Q: The target is a bacterial Trp operon repressor homolog: MEFFMKHTWKLFLDLCLSAKNTDELSKVLDCFLTIEEKNDIADRYLIIKSLLDEKQTQRDIAETLNVSIAKITRGSNALKIIDPKLKSFLEKNMV

The starting binder is a nanobody, numbered sequentially along its chain: EVQLVESGGGVVQPGGSLRLSCVASRIEVEYRVIAWYRQTPGNQRDWLATIISDGKINYADSVKGRFTVSRDNAKNTVYLQMNSLRPEDTALYYCRDFVGSYWGQGTLVTVSS

How does it sit?

A: Every structure and binding outcome here is computed, not measured. The binder's CDR3 Phe98 nestles among target Gln56, Asp60, Ile61, Thr64 and Leu65, while its Arg96 forms a salt bridge with target Asp60. Binder Tyr37 (framework) and Thr50 (CDR2) hydrogen-bond to target Thr64, and framework Trp47 rests against it.

Q: What do p.Phe98Trp, p.Val99Leu and p.Ser101Asn do in CDR3?

A: They are predicted to impair binding severely. The original residues touch the patch around target Ile61, Lys49 and Lys55, respectively. The variant has no reliable pose, so the cause is unclear.

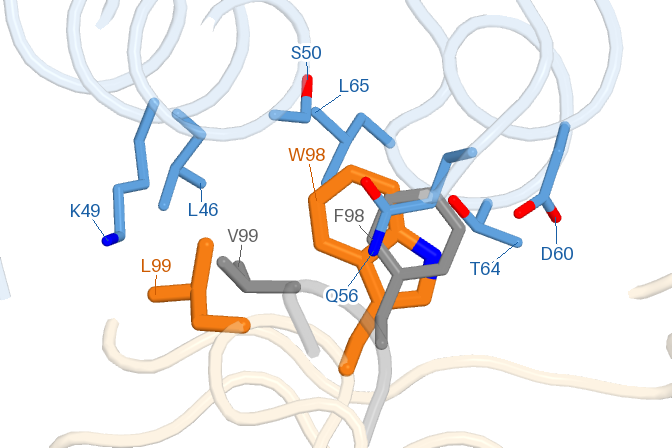
Binder p.Phe98Trp and p.Val99Leu near target Lys49, Gln56 and Leu65, with old side chains gray, new ones orange and target residues blue. These views use one predicted model apiece and draw its polar contacts as dashes; some don't hold up in repeat predictions, and the text doesn't count them.

Q: And p.Phe98Ala with p.Gly100Leu?

A: This ranks far worse, with no dependable pose. Alanine probably leaves the ring's space empty, though leucine also adds bulk where glycine grazes target Lys55.

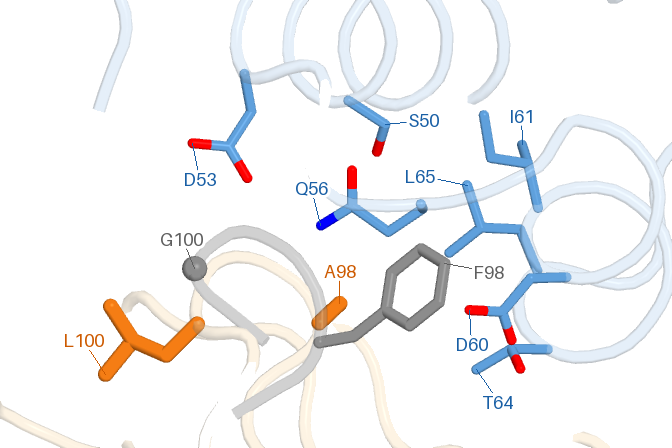
Binder p.Phe98Ala and p.Gly100Leu overlaid on the earlier pose, near target Asp53, Gln56 and Ile61.

Q: What about p.Ile52Phe in CDR2 with p.Arg96Asp?

A: The pair is predicted to destabilize the complex greatly. Isoleucine only brushes target Leu65, so the likelier cause is replacing a salt bridge with a charge that repels target Asp60.

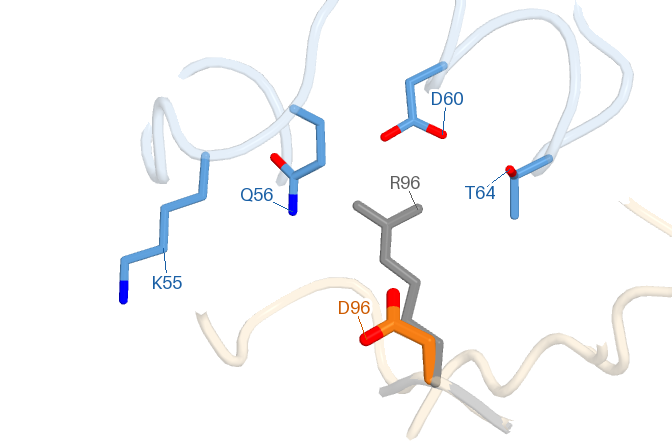
Binder p.Arg96Asp overlaid on the earlier pose, near target Asp60 and Thr64.

Q: How does CDR1 p.Ala35Thr fare with p.Phe98Ile?

A: Much worse in rank, and its placement is uncertain. Alanine hardly reaches target Thr64. Isoleucine stays hydrophobic but may not reproduce the ring's broad, flat contact.

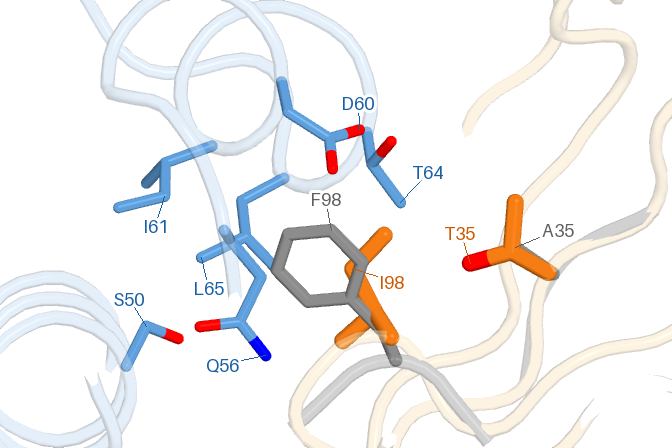
Binder p.Phe98Ile and p.Ala35Thr overlaid on the earlier pose, near target Ile61, Thr64 and Leu65.

Q: And p.Phe98Val with p.Ser101Thr?

A: Predicted binding is badly impaired. Valine probably covers too little of the ring's site, though threonine's extra methyl beside target Lys55 could also matter.

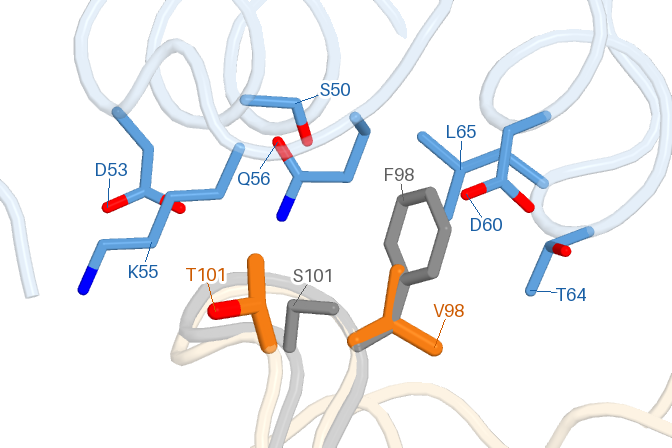
Binder p.Phe98Val and p.Ser101Thr overlaid on the earlier pose, near target Lys55, Gln56 and Leu65.

Q: What comes of CDR2 p.Asn58Ser with p.Val99Leu and p.Gly100Ala?

A: The ranking is about unchanged, and the starting design remains the running best. Serine keeps contact with target Asn66 but loses the hydrogen bond, leucine reaches target Ser50 as well as Lys49, and alanine just skims Lys55. These changes may be minor or may cancel.

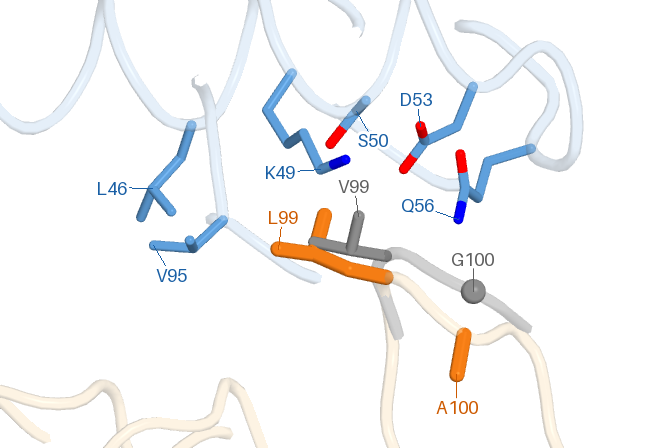
Binder p.Val99Leu and p.Gly100Ala near target Lys49, Ser50 and Asp53.

Q: What about p.Ile52Leu with p.Arg96Lys?

A: It ranks worse, without a trustworthy pose. The first swap is mild. Lysine keeps the positive charge but may lack arginine's reach and paired hydrogen bonds toward target Asp60.

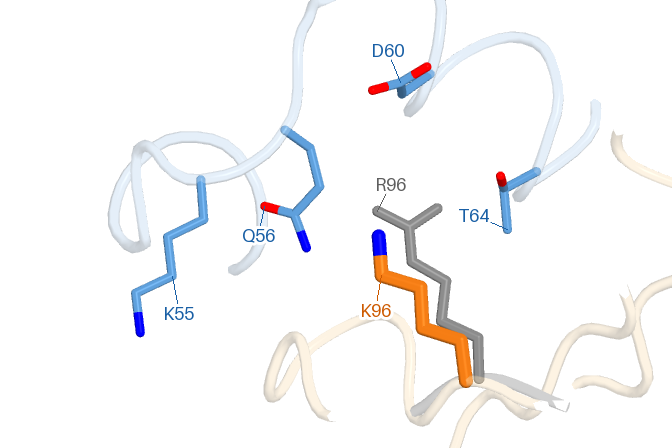
Binder p.Arg96Lys near target Gln56 and Asp60.

Q: And p.Ile52His with p.Lys56Arg, both in CDR2?

A: They are predicted to improve binding, making this the running best. Histidine settles against target Leu65, which isoleucine only brushed. Lysine had no steady partner, whereas arginine lies against target Asn39 and forms a salt bridge with Asp43. Together these apparently outweigh binder Asn58 losing its hydrogen bond to target Asn66.

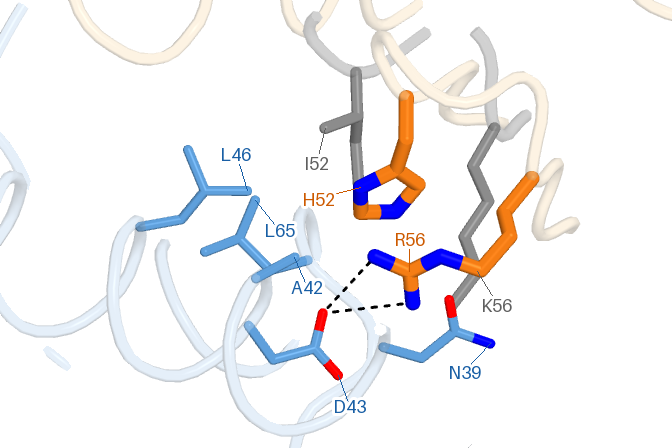
Binder p.Ile52His and p.Lys56Arg near target Asn39, Asp43 and Leu65.

Q: From there, what do p.His52Val and p.Arg96Ser do?

A: The variant ranks far worse, with no credible pose. Serine cannot form the salt bridge to target Asp60, and valine may give up histidine's contact with Leu65.

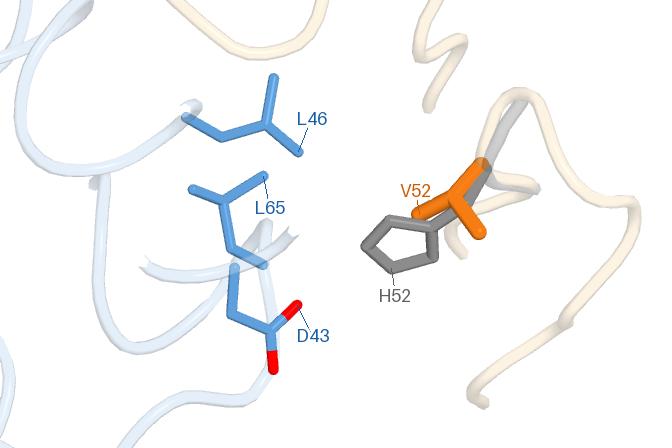
Binder p.His52Val overlaid on the earlier pose, near target Asp43, Leu46 and Leu65.

Q: How about p.Arg96Leu, p.Phe98Tyr and p.Ser101Asp?

A: Strong destabilization of the complex is predicted. Tyrosine keeps a ring, but the loop loses a positive charge and gains a negative one, which probably suits target Asp60 poorly.

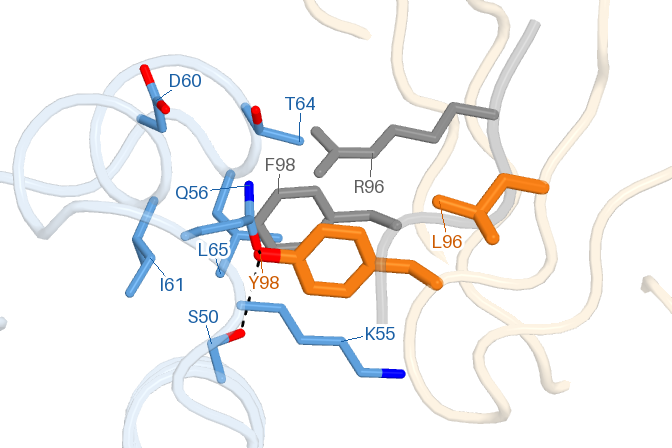
Binder p.Phe98Tyr and p.Arg96Leu near target Gln56, Asp60 and Ile61.

Q: And CDR2 p.Asp54Glu with p.Asn58Leu?

A: This ranks better and becomes the running best. Leucine trades asparagine's contact with target Asn66 for hydrophobic packing on Leu65, a plausible gain, although binder His52 loosens its hold there. Glutamate skims target Ala42 as well as Asn39.

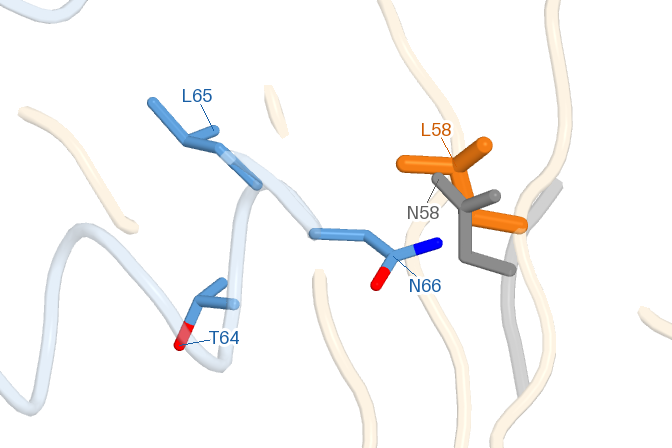
Binder p.Asn58Leu near target Thr64, Leu65 and Asn66.

Q: What follows from p.His52Phe with p.Phe98Leu?

A: They are predicted to impair binding heavily, leaving the pose unresolved. Histidine now touches the target only lightly, so losing the ring against target Ile61 and Leu65 seems the likelier cause.

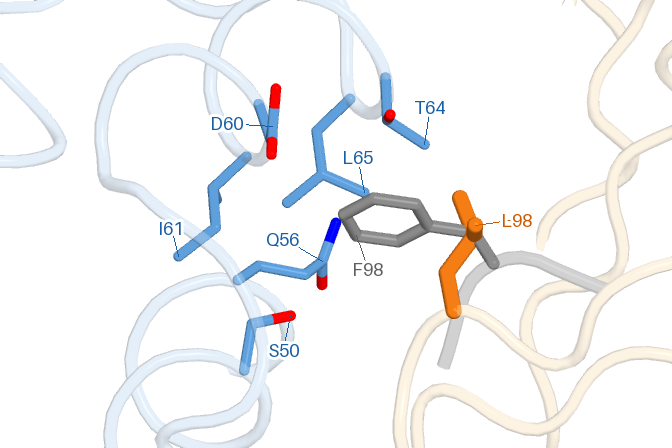
Binder p.Phe98Leu near target Gln56, Ile61 and Leu65.

Q: And p.Arg56His with p.Val99Ser?

A: Its rank falls a long way. Mostly neutral histidine is a poor partner for target Asp43, and serine offers less nonpolar surface to target Lys49. Either could contribute.

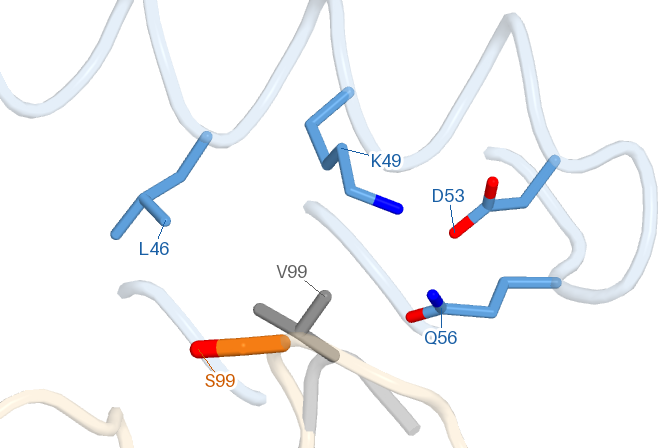
Binder p.Val99Ser near target Leu46, Lys49 and Gln56.

Q: What about p.Phe98Trp, p.Gly100Gln and p.Ser101Asn?

A: They are predicted to stabilize the complex, giving a new running best. Tryptophan keeps phenylalanine's contacts, reaches target Ser50 and hydrogen-bonds to Asp60. Glycine and serine only grazed target Lys55; now glutamine hydrogen-bonds to it, and asparagine to its backbone.

Two of these mutations fared badly earlier alongside p.Val99Leu, with Gly100 and the original CDR2 in the binder. Context evidently matters, and no single mutation can take the credit.

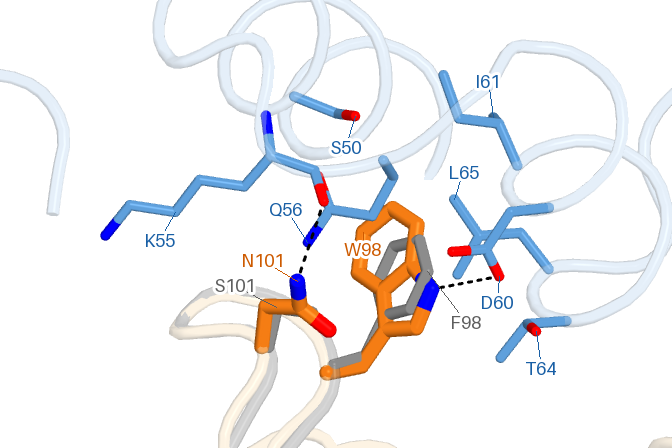
Binder p.Phe98Trp and p.Ser101Asn near target Ser50, Lys55 and Asp60.

Q: How do p.Arg96Ala and p.Val99Leu fare?

A: They rank far worse, with no convincing pose. Leucine beside target Lys49 was tolerated once before, which points toward the missing salt bridge to Asp60.

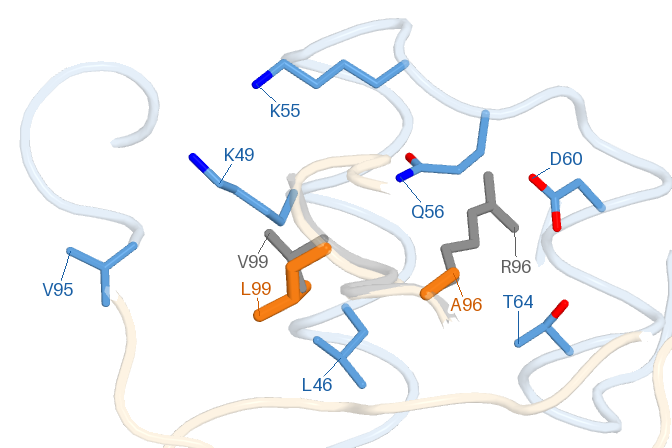
Binder p.Val99Leu and p.Arg96Ala overlaid on the earlier pose, near target Lys49 and Asp60.

Q: And p.Arg56Asp with p.Arg96Lys?

A: Binding is predicted to be greatly impaired. Both salt bridges are probably disturbed: aspartate would repel target Asp43, and lysine may pair less well with Asp60.

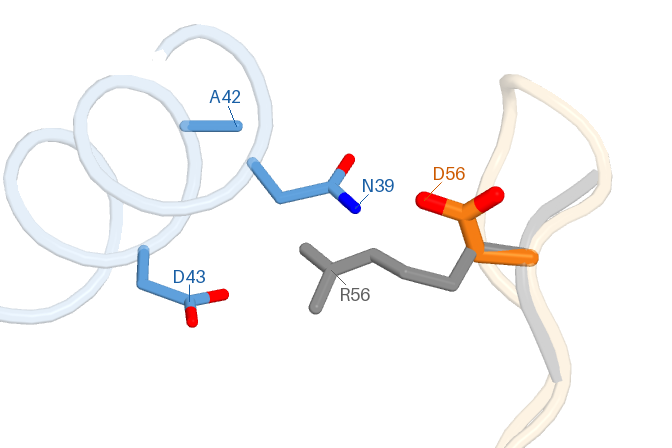
Binder p.Arg56Asp overlaid on the earlier pose, near target Asn39 and Asp43.

Q: What about p.Leu58Asn with p.Trp98Leu?

A: This ranks much worse and cannot be placed reliably. Asparagine may forfeit packing on target Leu65 but served in earlier designs. Losing tryptophan's broad contact and its hydrogen bond to target Asp60 probably costs more.

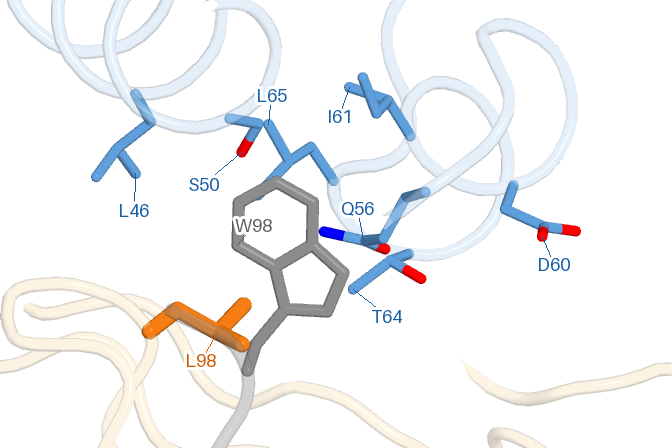
Binder p.Trp98Leu near target Ser50, Asp60 and Ile61.

Q: And p.Leu58Phe with p.Gln100Lys?

A: The ranking holds roughly level, so the running best stands. Phenylalanine lies on target Asn66 instead of Leu65, and lysine lacks glutamine's hydrogen bond to target Lys55. Binder Thr50 and His52 gain packing on target Thr64 and Leu65, perhaps compensating.

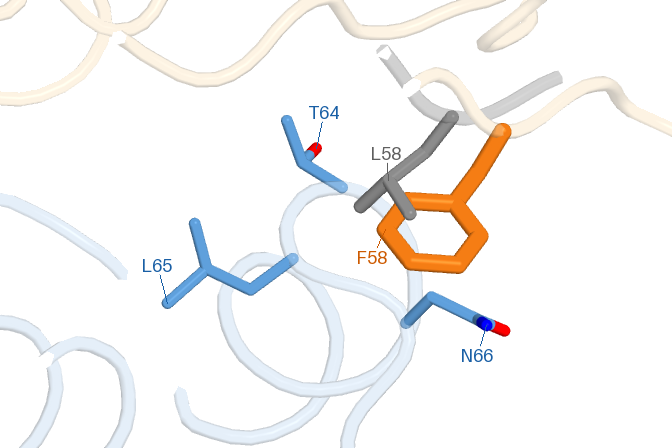
Binder p.Leu58Phe near target Leu65 and Asn66.

Q: What do p.Arg56Lys and p.Asn101Asp do?

A: They are predicted to destabilize the complex markedly. Lysine formed no steady contact in the starting design, so the bridge to target Asp43 probably goes. Aspartate's side chain also cannot donate a hydrogen bond to target Lys55's backbone.

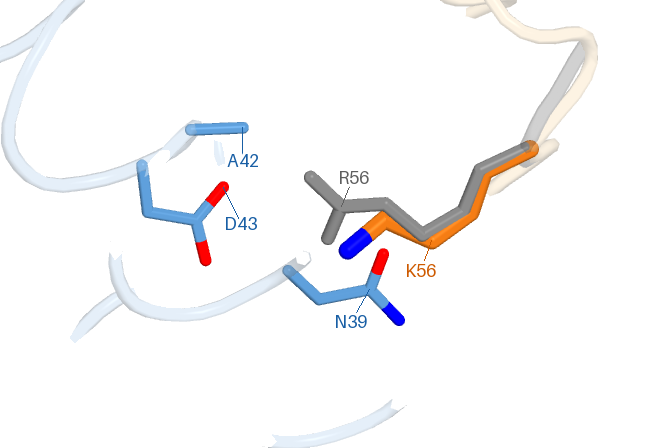
Binder p.Arg56Lys overlaid on the earlier pose, near target Asn39 and Asp43.

Q: Which design is best overall?

A: The one carrying p.Ile52His, p.Asp54Glu, p.Lys56Arg, p.Asn58Leu, p.Phe98Trp, p.Gly100Gln and p.Ser101Asn. It ranks far better than the start, with a confidently predicted interface.

Its sequence is: EVQLVESGGGVVQPGGSLRLSCVASRIEVEYRVIAWYRQTPGNQRDWLATIHSEGRILYADSVKGRFTVSRDNAKNTVYLQMNSLRPEDTALYYCRDWVQNYWGQGTLVTVSS

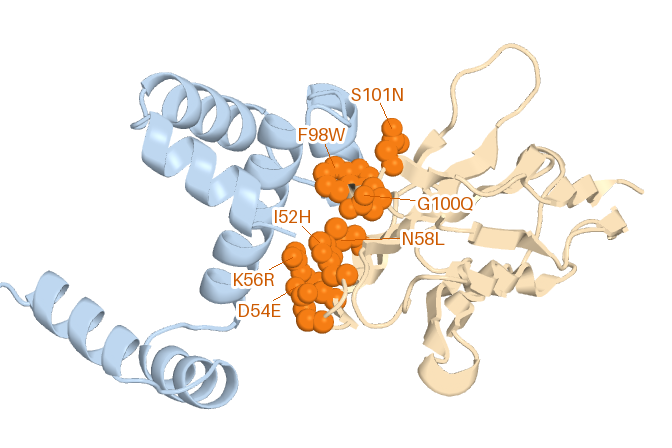
The final complex, with the target pale blue, the binder pale orange and side chains that differ from the start as orange spheres.

Q: What does this target want from a binder?

A: The predictions favor a large aromatic at binder position 98, tryptophan in the best design, against target Gln56, Ile61, Thr64 and Leu65. They also favor arginines at binder positions 96 and 56, paired with target Asp60 and Asp43.

Around these, binder Leu58 covers target Leu65, Val99 meets target Lys49, and the neutral amides Gln100 and Asn101 hydrogen-bond to target Lys55, though positions 58 and 100 allow some variety. Binder Val33, Tyr37, Trp47 and Thr50, never varied, hold target Leu46, Glu63 and Thr64.

The predictions disfavor small or aliphatic side chains at 98 and replacing either arginine, even with lysine. Because mutations always came in groups, each of these preferences is an inference.